# Fitting a minibinder to a putative fungal cyclic-nucleotide phosphodiesterase

This site mixes hydrophobic side chains, which are costly to leave in water, with strand and loop backbone, which is costly to bury without a hydrogen-bond partner. A binder has to accommodate both. The target was a putative 2′,3′-cyclic-nucleotide 3′-phosphodiesterase from leotiomyceta, possibly one domain of it, and the binder was a 69-residue minibinder.

Target sequence: MPGSSLWLTPPPTHPLHAVITKLIEATLPAHFPDESPRPPSFSPHLTLTSGVDPSTYGDQPQEWLDSIPFPAASKVAVRFESVKSQDVYYRRCYIKCGFDGAKDVAAIARARGVEGEDEVGPKTQAWLSEWKQAFGPHVSLM

Starting binder: MRPRVYFDPDRGTIYIDRGGRRHELERFDDDLNFYQISLHIARDNDDDDDDDDDFDDYEAQFLRRLYDQ

In silico complex, binder last:
């Protein structure tokens, strides 16, 4: 069953959008020419949650998205902490981001997009704990 | 020898280390706020068969645990 995702993205006019796009499409492929066989470009994003069933939004996906009580943009602060480029799995390069800056918006995304509860609900909180332990918020570059 | 990619949080710089030489790739001079939320609609049912070798062990393990396949 396909599942849709909720993404946090830089606005198209923000300098971060251009910088990450350049890393994805040009800079990193130039340094790793034999290791980029997957799509040559993808949009800069941080996945908040995935597995949103299409029946959740039906034929009105934008109206559904607009109904979710996400915090104002000025209250969402995702910080870059480090970059990982592991030798064992070197097909990937990603920016590891701060959990504390992403956790509240990810909880809302998960609760409303997947679990069907308020973000303080038990399924959402269990997911958030596993997400933190597994990999947490990140921005893929390769 | 494979190059390694690093991030300097004090300078906001991503750089590459190739053979002991460091080269700046990009600099992030602004606050790093993501503030646009979008729905990315899935195209097929093979998303959870994505190559778990493309992520570190934590992400691959987390994706395998997700119910939504």
């Amino acid at each position: 069953m396909p599942g849709s995702s909720l993404w946090l993205t830089p606005p198209p006019t923000h300098p971060l959008h251009a910088v990450i796009t350049k890393l994805i499409e040009a800079t990193l492929p130039a340094h790793f020419p034999d290791e980029s066989p997957r799509p040559p470009s993808f949009s800069p994003h941080l996945t908040l949650t995935s597995g949103v069933d299409p029946s959740t939004y039906g034929d009105q996906p934008q109206e559904w998205l607009d109904s979710i009580p996400f915090p104002a943009a000025s209250k969402v602060a995702v910080r870059f902490e480090s970059v990982k480029s592991q030798d064992v799995y070197y097909r990937r390069c990603y920016i590891k981001c701060g959990f504390d800056g992403a956790k509240d918006v990810a909880a809302i995304a998960r609760a409303r997009g997947v679990e069907g509860e308020d973000e303080v609900g038990p399924k959402t909180q269990a997911w958030l704990s596993e997400w933190k332990q597994a990999f947490g918020p990140h921005v893929s570059l390769m | 020898m494979r190059p390694r990619v690093y991030f300097d949080p004090d300078r906001g710089t991503i750089y590459i280390d190739r053979g002991g030489r460091r080269h700046e790739l990009e600099r992030f001079d602004d606050d790093l706020n993501f503030y646009q939320i979008s729905l990315h609609i899935a195209r097929d049912n093979d998303d959870d068969d994505d190559d778990d070798d493309d992520f570190d062990d934590y992400e691959a393990q987390f994706l395998r645990r997700l119910y939504d396949q």

Every structure here was modeled, and every binding outcome is a prediction drawn from those models rather than a measurement.

## Round 1: Y35F+L39R

Taking on Y35F+L39R gave the binder a predicted loss of binding, and the starting design remained the running best. The binder's Tyr35 had rested on target Pro11 and Ala73, and its Leu39 among target Leu6, Tyr57, Pro61 and Trp64. The mutant could not be placed reliably. A charge in that hydrophobic cluster was the likelier problem, although the mutations were not separated.

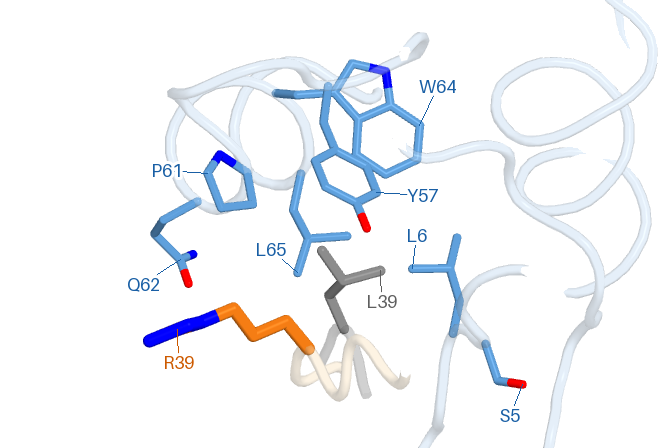
L39R near target Leu6, Tyr57, Pro61 and Trp64, with the old side chain gray, the new one orange and target residues blue. The close-ups each come from a single predicted structure, whose polar contacts are dashed; some don't hold up in repeat predictions, and the text doesn't count them.

## Round 2: E26M

In the model, E26M rendered the binder less sticky toward the target, and it was dropped. Binder Glu26 had lain against target Val19, Lys22 and Leu23, forming a salt bridge with the lysine. Methionine cannot pair charges, which may explain the loss, but no dependable complex emerged to confirm it.

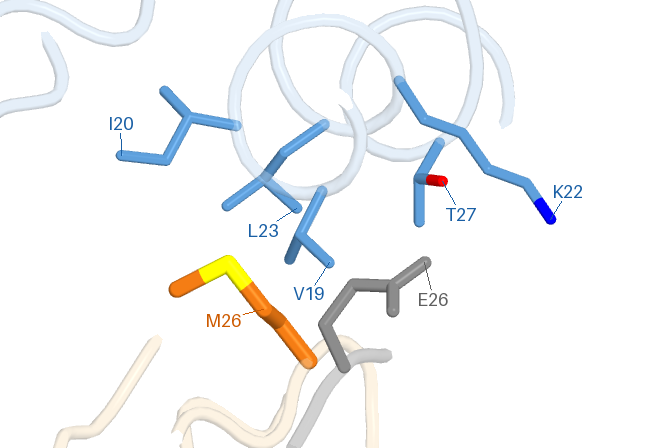
E26M beside target Val19, Lys22 and Leu23.

## Round 3: F28R+I41M

Once F28R+I41M was in the sequence, predicted affinity was lower, so neither mutation was kept. Binder Phe28 had covered target Leu16, Val19 and Phe80, whereas binder Ile41 only grazed target Ser4 and Tyr57. The mutant's placement was uncertain, but putting a charge on that oily patch probably cost more than the peripheral change.

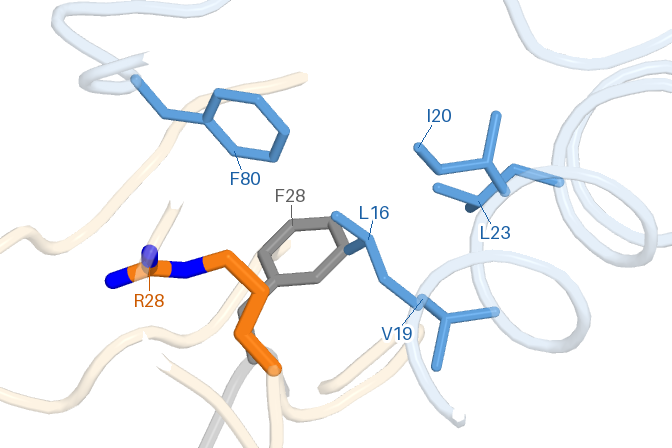
F28R facing target Leu16, Val19 and Phe80.

## Round 4: D44P+F55Y

What D44P+F55Y did to modeled binding was strengthen it, making a new running best. Binder Phe55 had leaned on target Arg92. In a shifted pose, Tyr55 met target Pro39 and Phe42 and hydrogen-bonded to the Met142 backbone, while binder Phe62 reached target Pro61 and Gln62.

Binder position 44 made no lasting contact before or after, though proline may have stiffened its loop. Either that or the tyrosine's added hydroxyl could have favored the new arrangement.

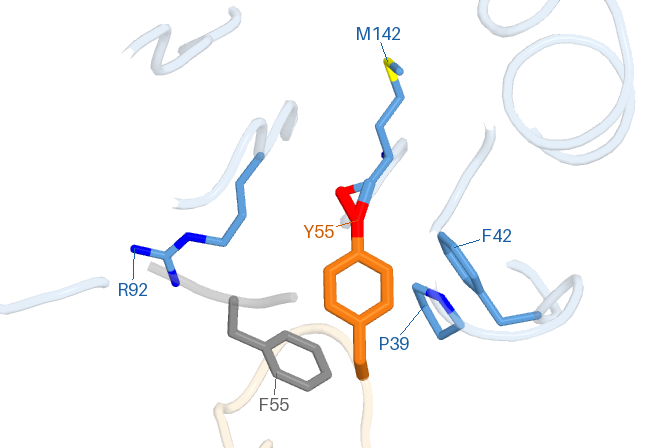
F55Y with target Pro39, Phe42, Arg92 and Met142, the old binder overlaid on the new pose.

## Round 5: Y67R

With the running best as the baseline, Y67R raised predicted affinity and was carried forward. Both side chains only brushed target Ala72 and Ala73, and binder Arg4 lost a salt bridge to target Asp87. The contacts did not explain the gain.

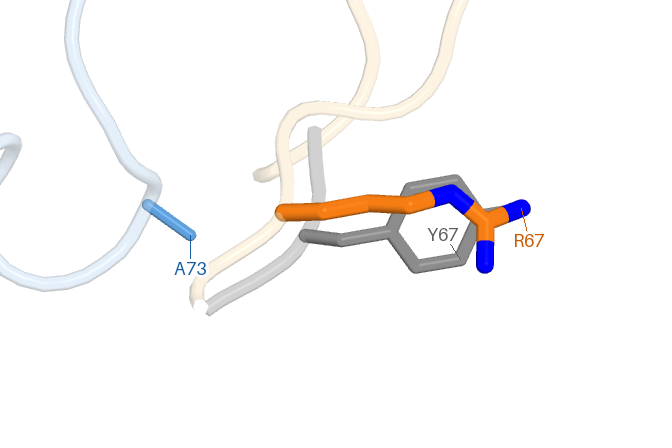
Y67R beside target Ala73.

## Round 6: S38F+H40I+R64S

Adding S38F+H40I+R64S resulted in a large predicted loss of binding, and the set was discarded. Binder Phe38 and Ile40 kept their backbone pairing with the target strand and added packing on its Thr9 and Ser5, respectively. Binder Arg64, however, had hydrogen-bonded to the backbone of target Leu65, Asp66 and Ile68 and lain against Phe70. Ser64 made only a backbone bond to target Gln62, and the pose moved. Losing arginine's reach and hydrogen-bond donors was a plausible cause, though not an isolated one.

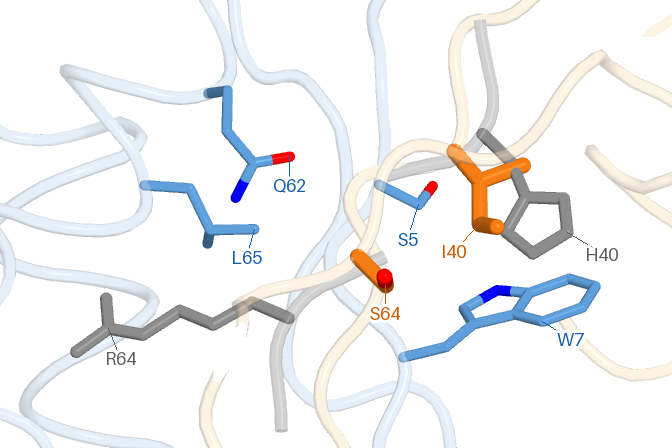
R64S and H40I with target Ser5, Trp7, Gln62 and Leu65, the old binder overlaid on the new pose.

## Round 7: D48Y+D68L

As modeled, D48Y+D68L left the binder far less sticky, and both aspartates stayed. Binder Asp48 had hydrogen-bonded to the backbone of target Met1, and binder Asp68 to that of target Ala73 and Ser74. Neither replacement found a steady partner, and binder Arg2 lost its salt bridge to target Glu35. Polar contacts were apparently given up for too little in return.

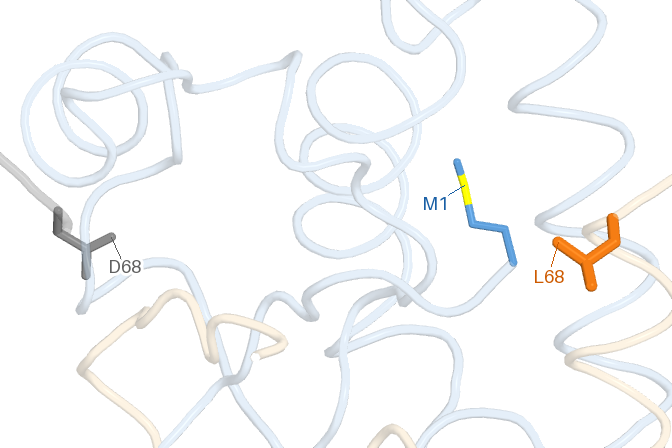
D68L with target Met1 drawn, the old binder overlaid on the new pose.

## Round 8: H40M

With H40M in place, computed affinity was higher, and the mutation joined the running best. Like the histidine, binder Met40 made backbone hydrogen bonds to target Ser4 and Ser5 and lay on Trp7. A flexible, nonpolar side chain may have fitted that indole better. Elsewhere, binder Tyr55 gained contact with target Arg38, and binder Arg67 bonded to the backbone of target Phe70.

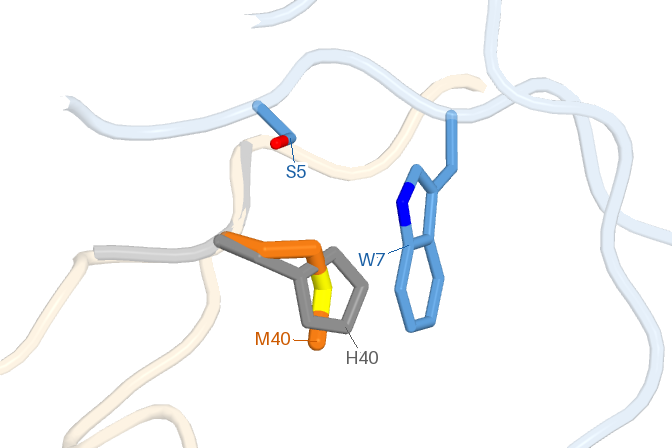
H40M against target Ser5 and Trp7.

## Round 9: Y35M

The predicted effect of Y35M was to weaken binding greatly, so it was set aside. Binder Tyr35 had paired its backbone with target Thr9 and touched Pro11 and His14. Met35 made only glancing contact, and neighboring binder Gln36 also lost a bond to Thr9. The damage may have come from loosening this end of the strand pairing.

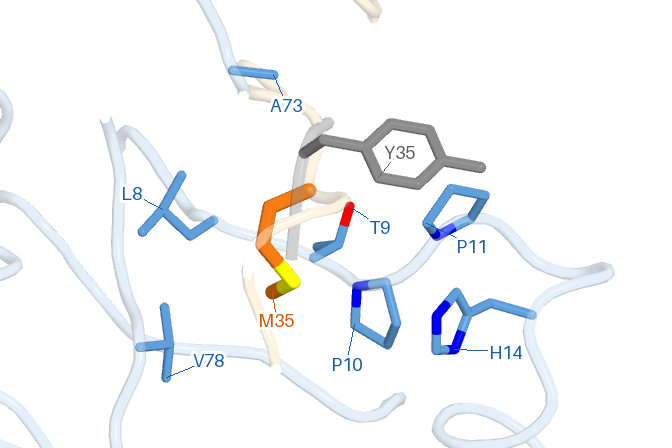
Y35M near target Thr9, Pro11, His14 and Ala73.

## Round 10: Q36L

Relative to the running best, Q36L sharply lowered predicted affinity and was not kept. Binder Leu36 retained the backbone pairing with target Thr9 and the packing on Pro11, but lost glutamine's additional hydrogen bonds to Thr9. Leucine has no amide to offer a threonine hydroxyl, and it seemingly supplied nothing in compensation.

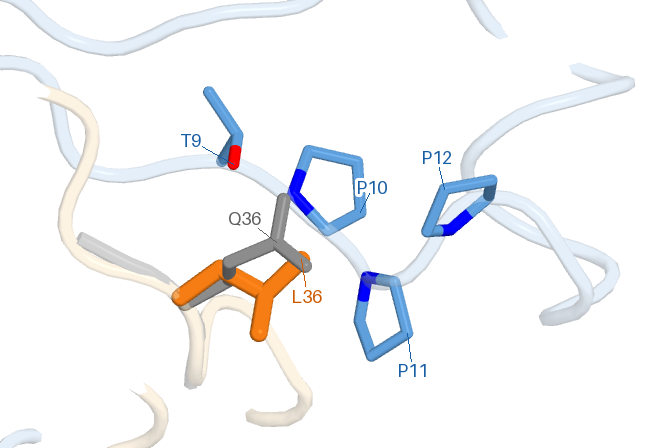
Q36L alongside target Thr9, Pro10, Pro11 and Pro12.

## Round 11: F28Y+Y58V

Introducing F28Y+Y58V brought a large loss of predicted binding, leaving the running best unchanged. Binder Phe28 had sat among target Leu16, Val19, Leu23 and Phe80, and binder Tyr58 on target Trp7. No trustworthy pose was obtained. Burying a hydroxyl in a nonpolar patch, removing a ring from the tryptophan, or both could have been responsible.

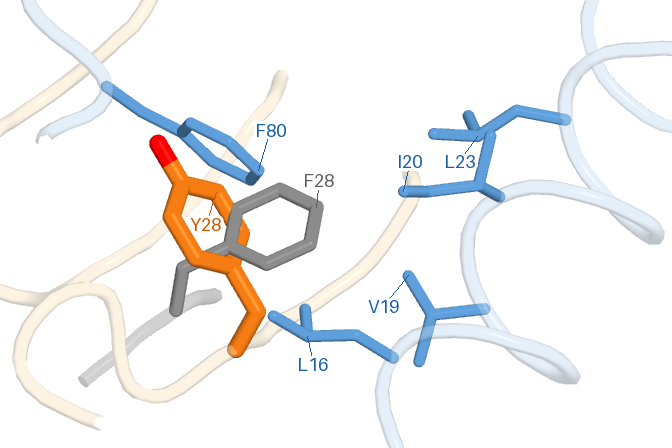
F28Y among target Leu16, Val19, Leu23 and Phe80.

## Round 12: D68L

D68L alone made the modeled binder about as sticky as before and was not adopted. By now binder Asp68 merely skimmed target Ala72 and Ser74, and leucine was similarly detached. This cast suspicion on D48Y in round 7, though only tentatively, since Asp68 had still been making hydrogen bonds then.

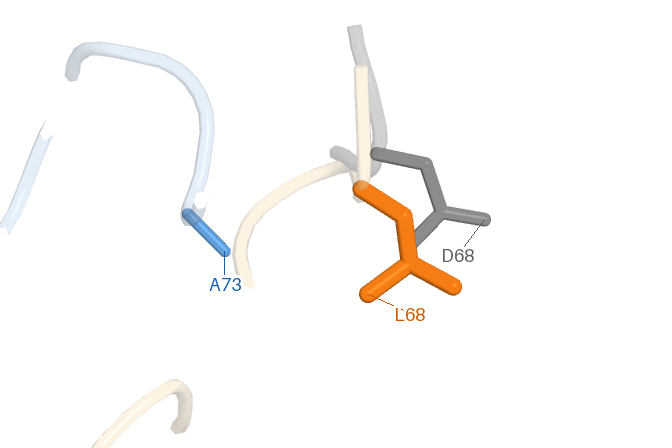
D68L beside target Ala73.

## Round 13: P3I+R64N+R67I

Once the binder carried P3I+R64N+R67I, expected affinity was far lower, and the set was rejected. Binder Ile3 touched target Phe32 as proline had. Binder Asn64 lost arginine's bonds to the backbone of target Leu65, Asp66 and Ile68, while binder Ile67 lay on target Ala72 and Ala73 without the earlier bonds to Phe70 and Ala73. The lost hydrogen bonds along this stretch were the likeliest cause, but the blame could not be divided.

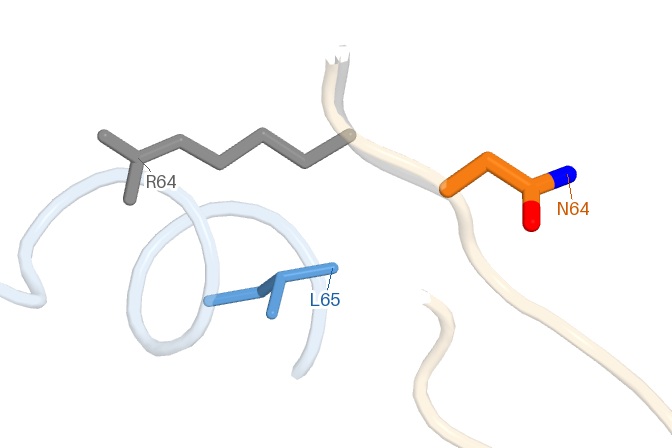
R64N near target Leu65, the old binder overlaid on the new pose.

## Round 14: Y35T+S38W+L63T

What Y35T+S38W+L63T did to predicted binding was strengthen it, and all three entered the running best. Binder Trp38 preserved serine's hydrogen bonds to target Trp7 and Thr9 and added packing on Thr9 and Pro12. Binder Thr35 traded target Pro11 and His14 for Ala73 but, unlike Met35, stayed paired with Thr9. Binder Thr63 kept a backbone bond to target Gln62.

The broad indole may have driven the gain, although no variant tested it alone. Binder Gln36 lost its extra bonds to target Thr9, so those were evidently dispensable in this setting.

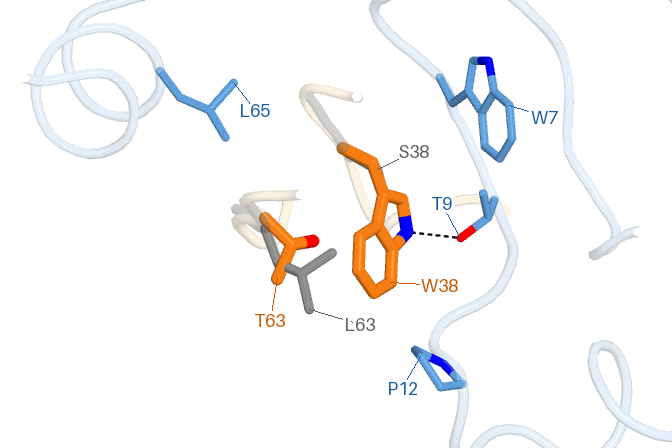
S38W and L63T with target Trp7, Thr9, Pro12 and Leu65.

## Round 15: I37E+L39F+Y55V

Against the running best, I37E+L39F+Y55V lowered computed affinity steeply and was discarded. Binder Ile37 had contacted target Leu8 and Phe70, and binder Leu39 had nestled among target Leu6, Tyr57, Pro61, Trp64 and Leu65. The pose shifted and both replacements left those partners, whereas binder Val55 still met target Phe42. Charge at 37, extra bulk at 39, or both probably dislodged the strand.

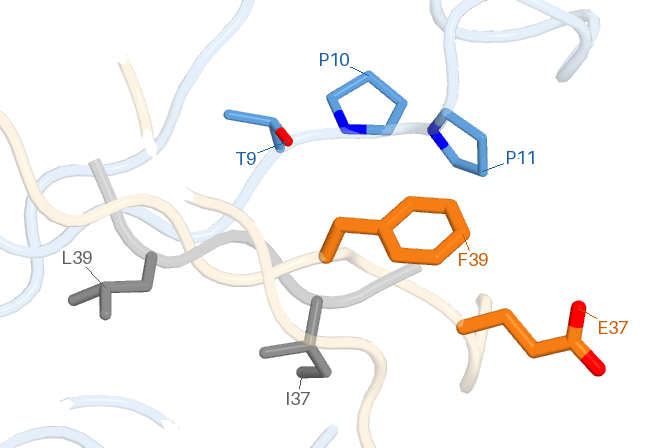
L39F and I37E near target Thr9, Pro10 and Pro11, the old binder overlaid on the new pose.

## Round 16: F34W+R64M

Taking on F34W+R64M produced a predicted loss of binding, and neither was retained. Binder Trp34 kept all of phenylalanine's partners, including target Leu8, Leu16, Phe80 and Val139, and added His45. Binder Met64 still lay on target Leu65 and Phe70 but could not make arginine's hydrogen bonds. That loss echoed the other replacements at 64, though crowding by tryptophan could not be excluded.

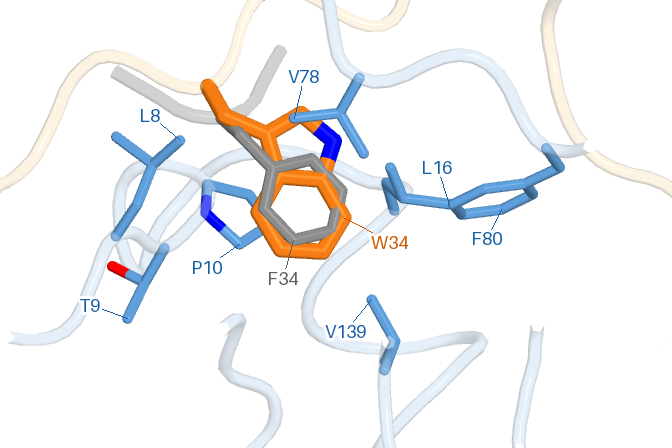
F34W among target Leu8, Leu16, Val78, Phe80 and Val139.

## Round 17: Y55H

In the model, Y55H rendered the binder neither clearly more nor less sticky, so tyrosine stayed. Binder Tyr55 had touched target Phe42, and His55 touched target Arg38 instead. One modest loop contact appeared to substitute for another.

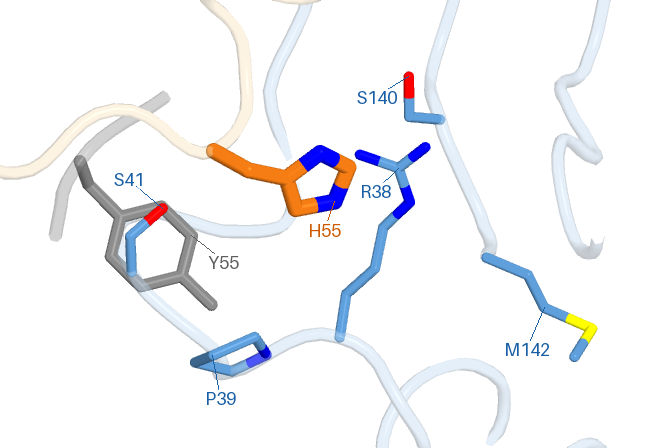
Y55H near target Arg38, Pro39 and Met142, the old binder overlaid on the new pose.

## The final design: Y35T+S38W+H40M+D44P+F55Y+L63T+Y67R

The overall best came from round 14. It had a confidently modeled interface and was predicted to bind far better than the start.

Final binder: MRPRVYFDPDRGTIYIDRGGRRHELERFDDDLNFTQIWLMIARPNDDDDDDDDDYDDYEAQFTRRLRDQ

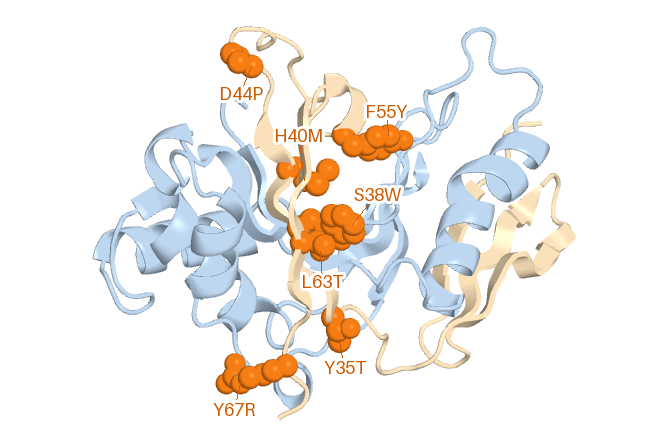
The final complex, with the target pale blue, the binder pale orange and side chains that differ from the start as orange spheres.

## What this target wants from a binder

The predictions favored a binder strand, residues 35 to 42, hydrogen-bonded along target Ser4 to Thr9, with hydrophobic anchors at binder Phe28, Phe34, Ile37 and Leu39. Along that strand they preferred glutamine to leucine at 36, methionine to histidine at 40, and a residue at 35 that preserved the pairing, as tyrosine and threonine did. Tryptophan at 38 belonged to a favorable combination. The binder's Val5, Phe7, Ile14 and Ile16 covered further nonpolar surface around target Phe32 and Val83 but were never varied.

Among charged binder residues, the models favored Glu26, Arg67 and Arg64, the two arginines bonding to target backbone between Leu65 and Ala73. Binder positions 55 and 68 tolerated histidine and leucine, respectively.

The predictions argued against adding charge, a hydroxyl or bulk at the hydrophobic anchors, and against replacing binder Arg64. Those warnings all rest on combined mutations, so the cost of each single change remains an inference.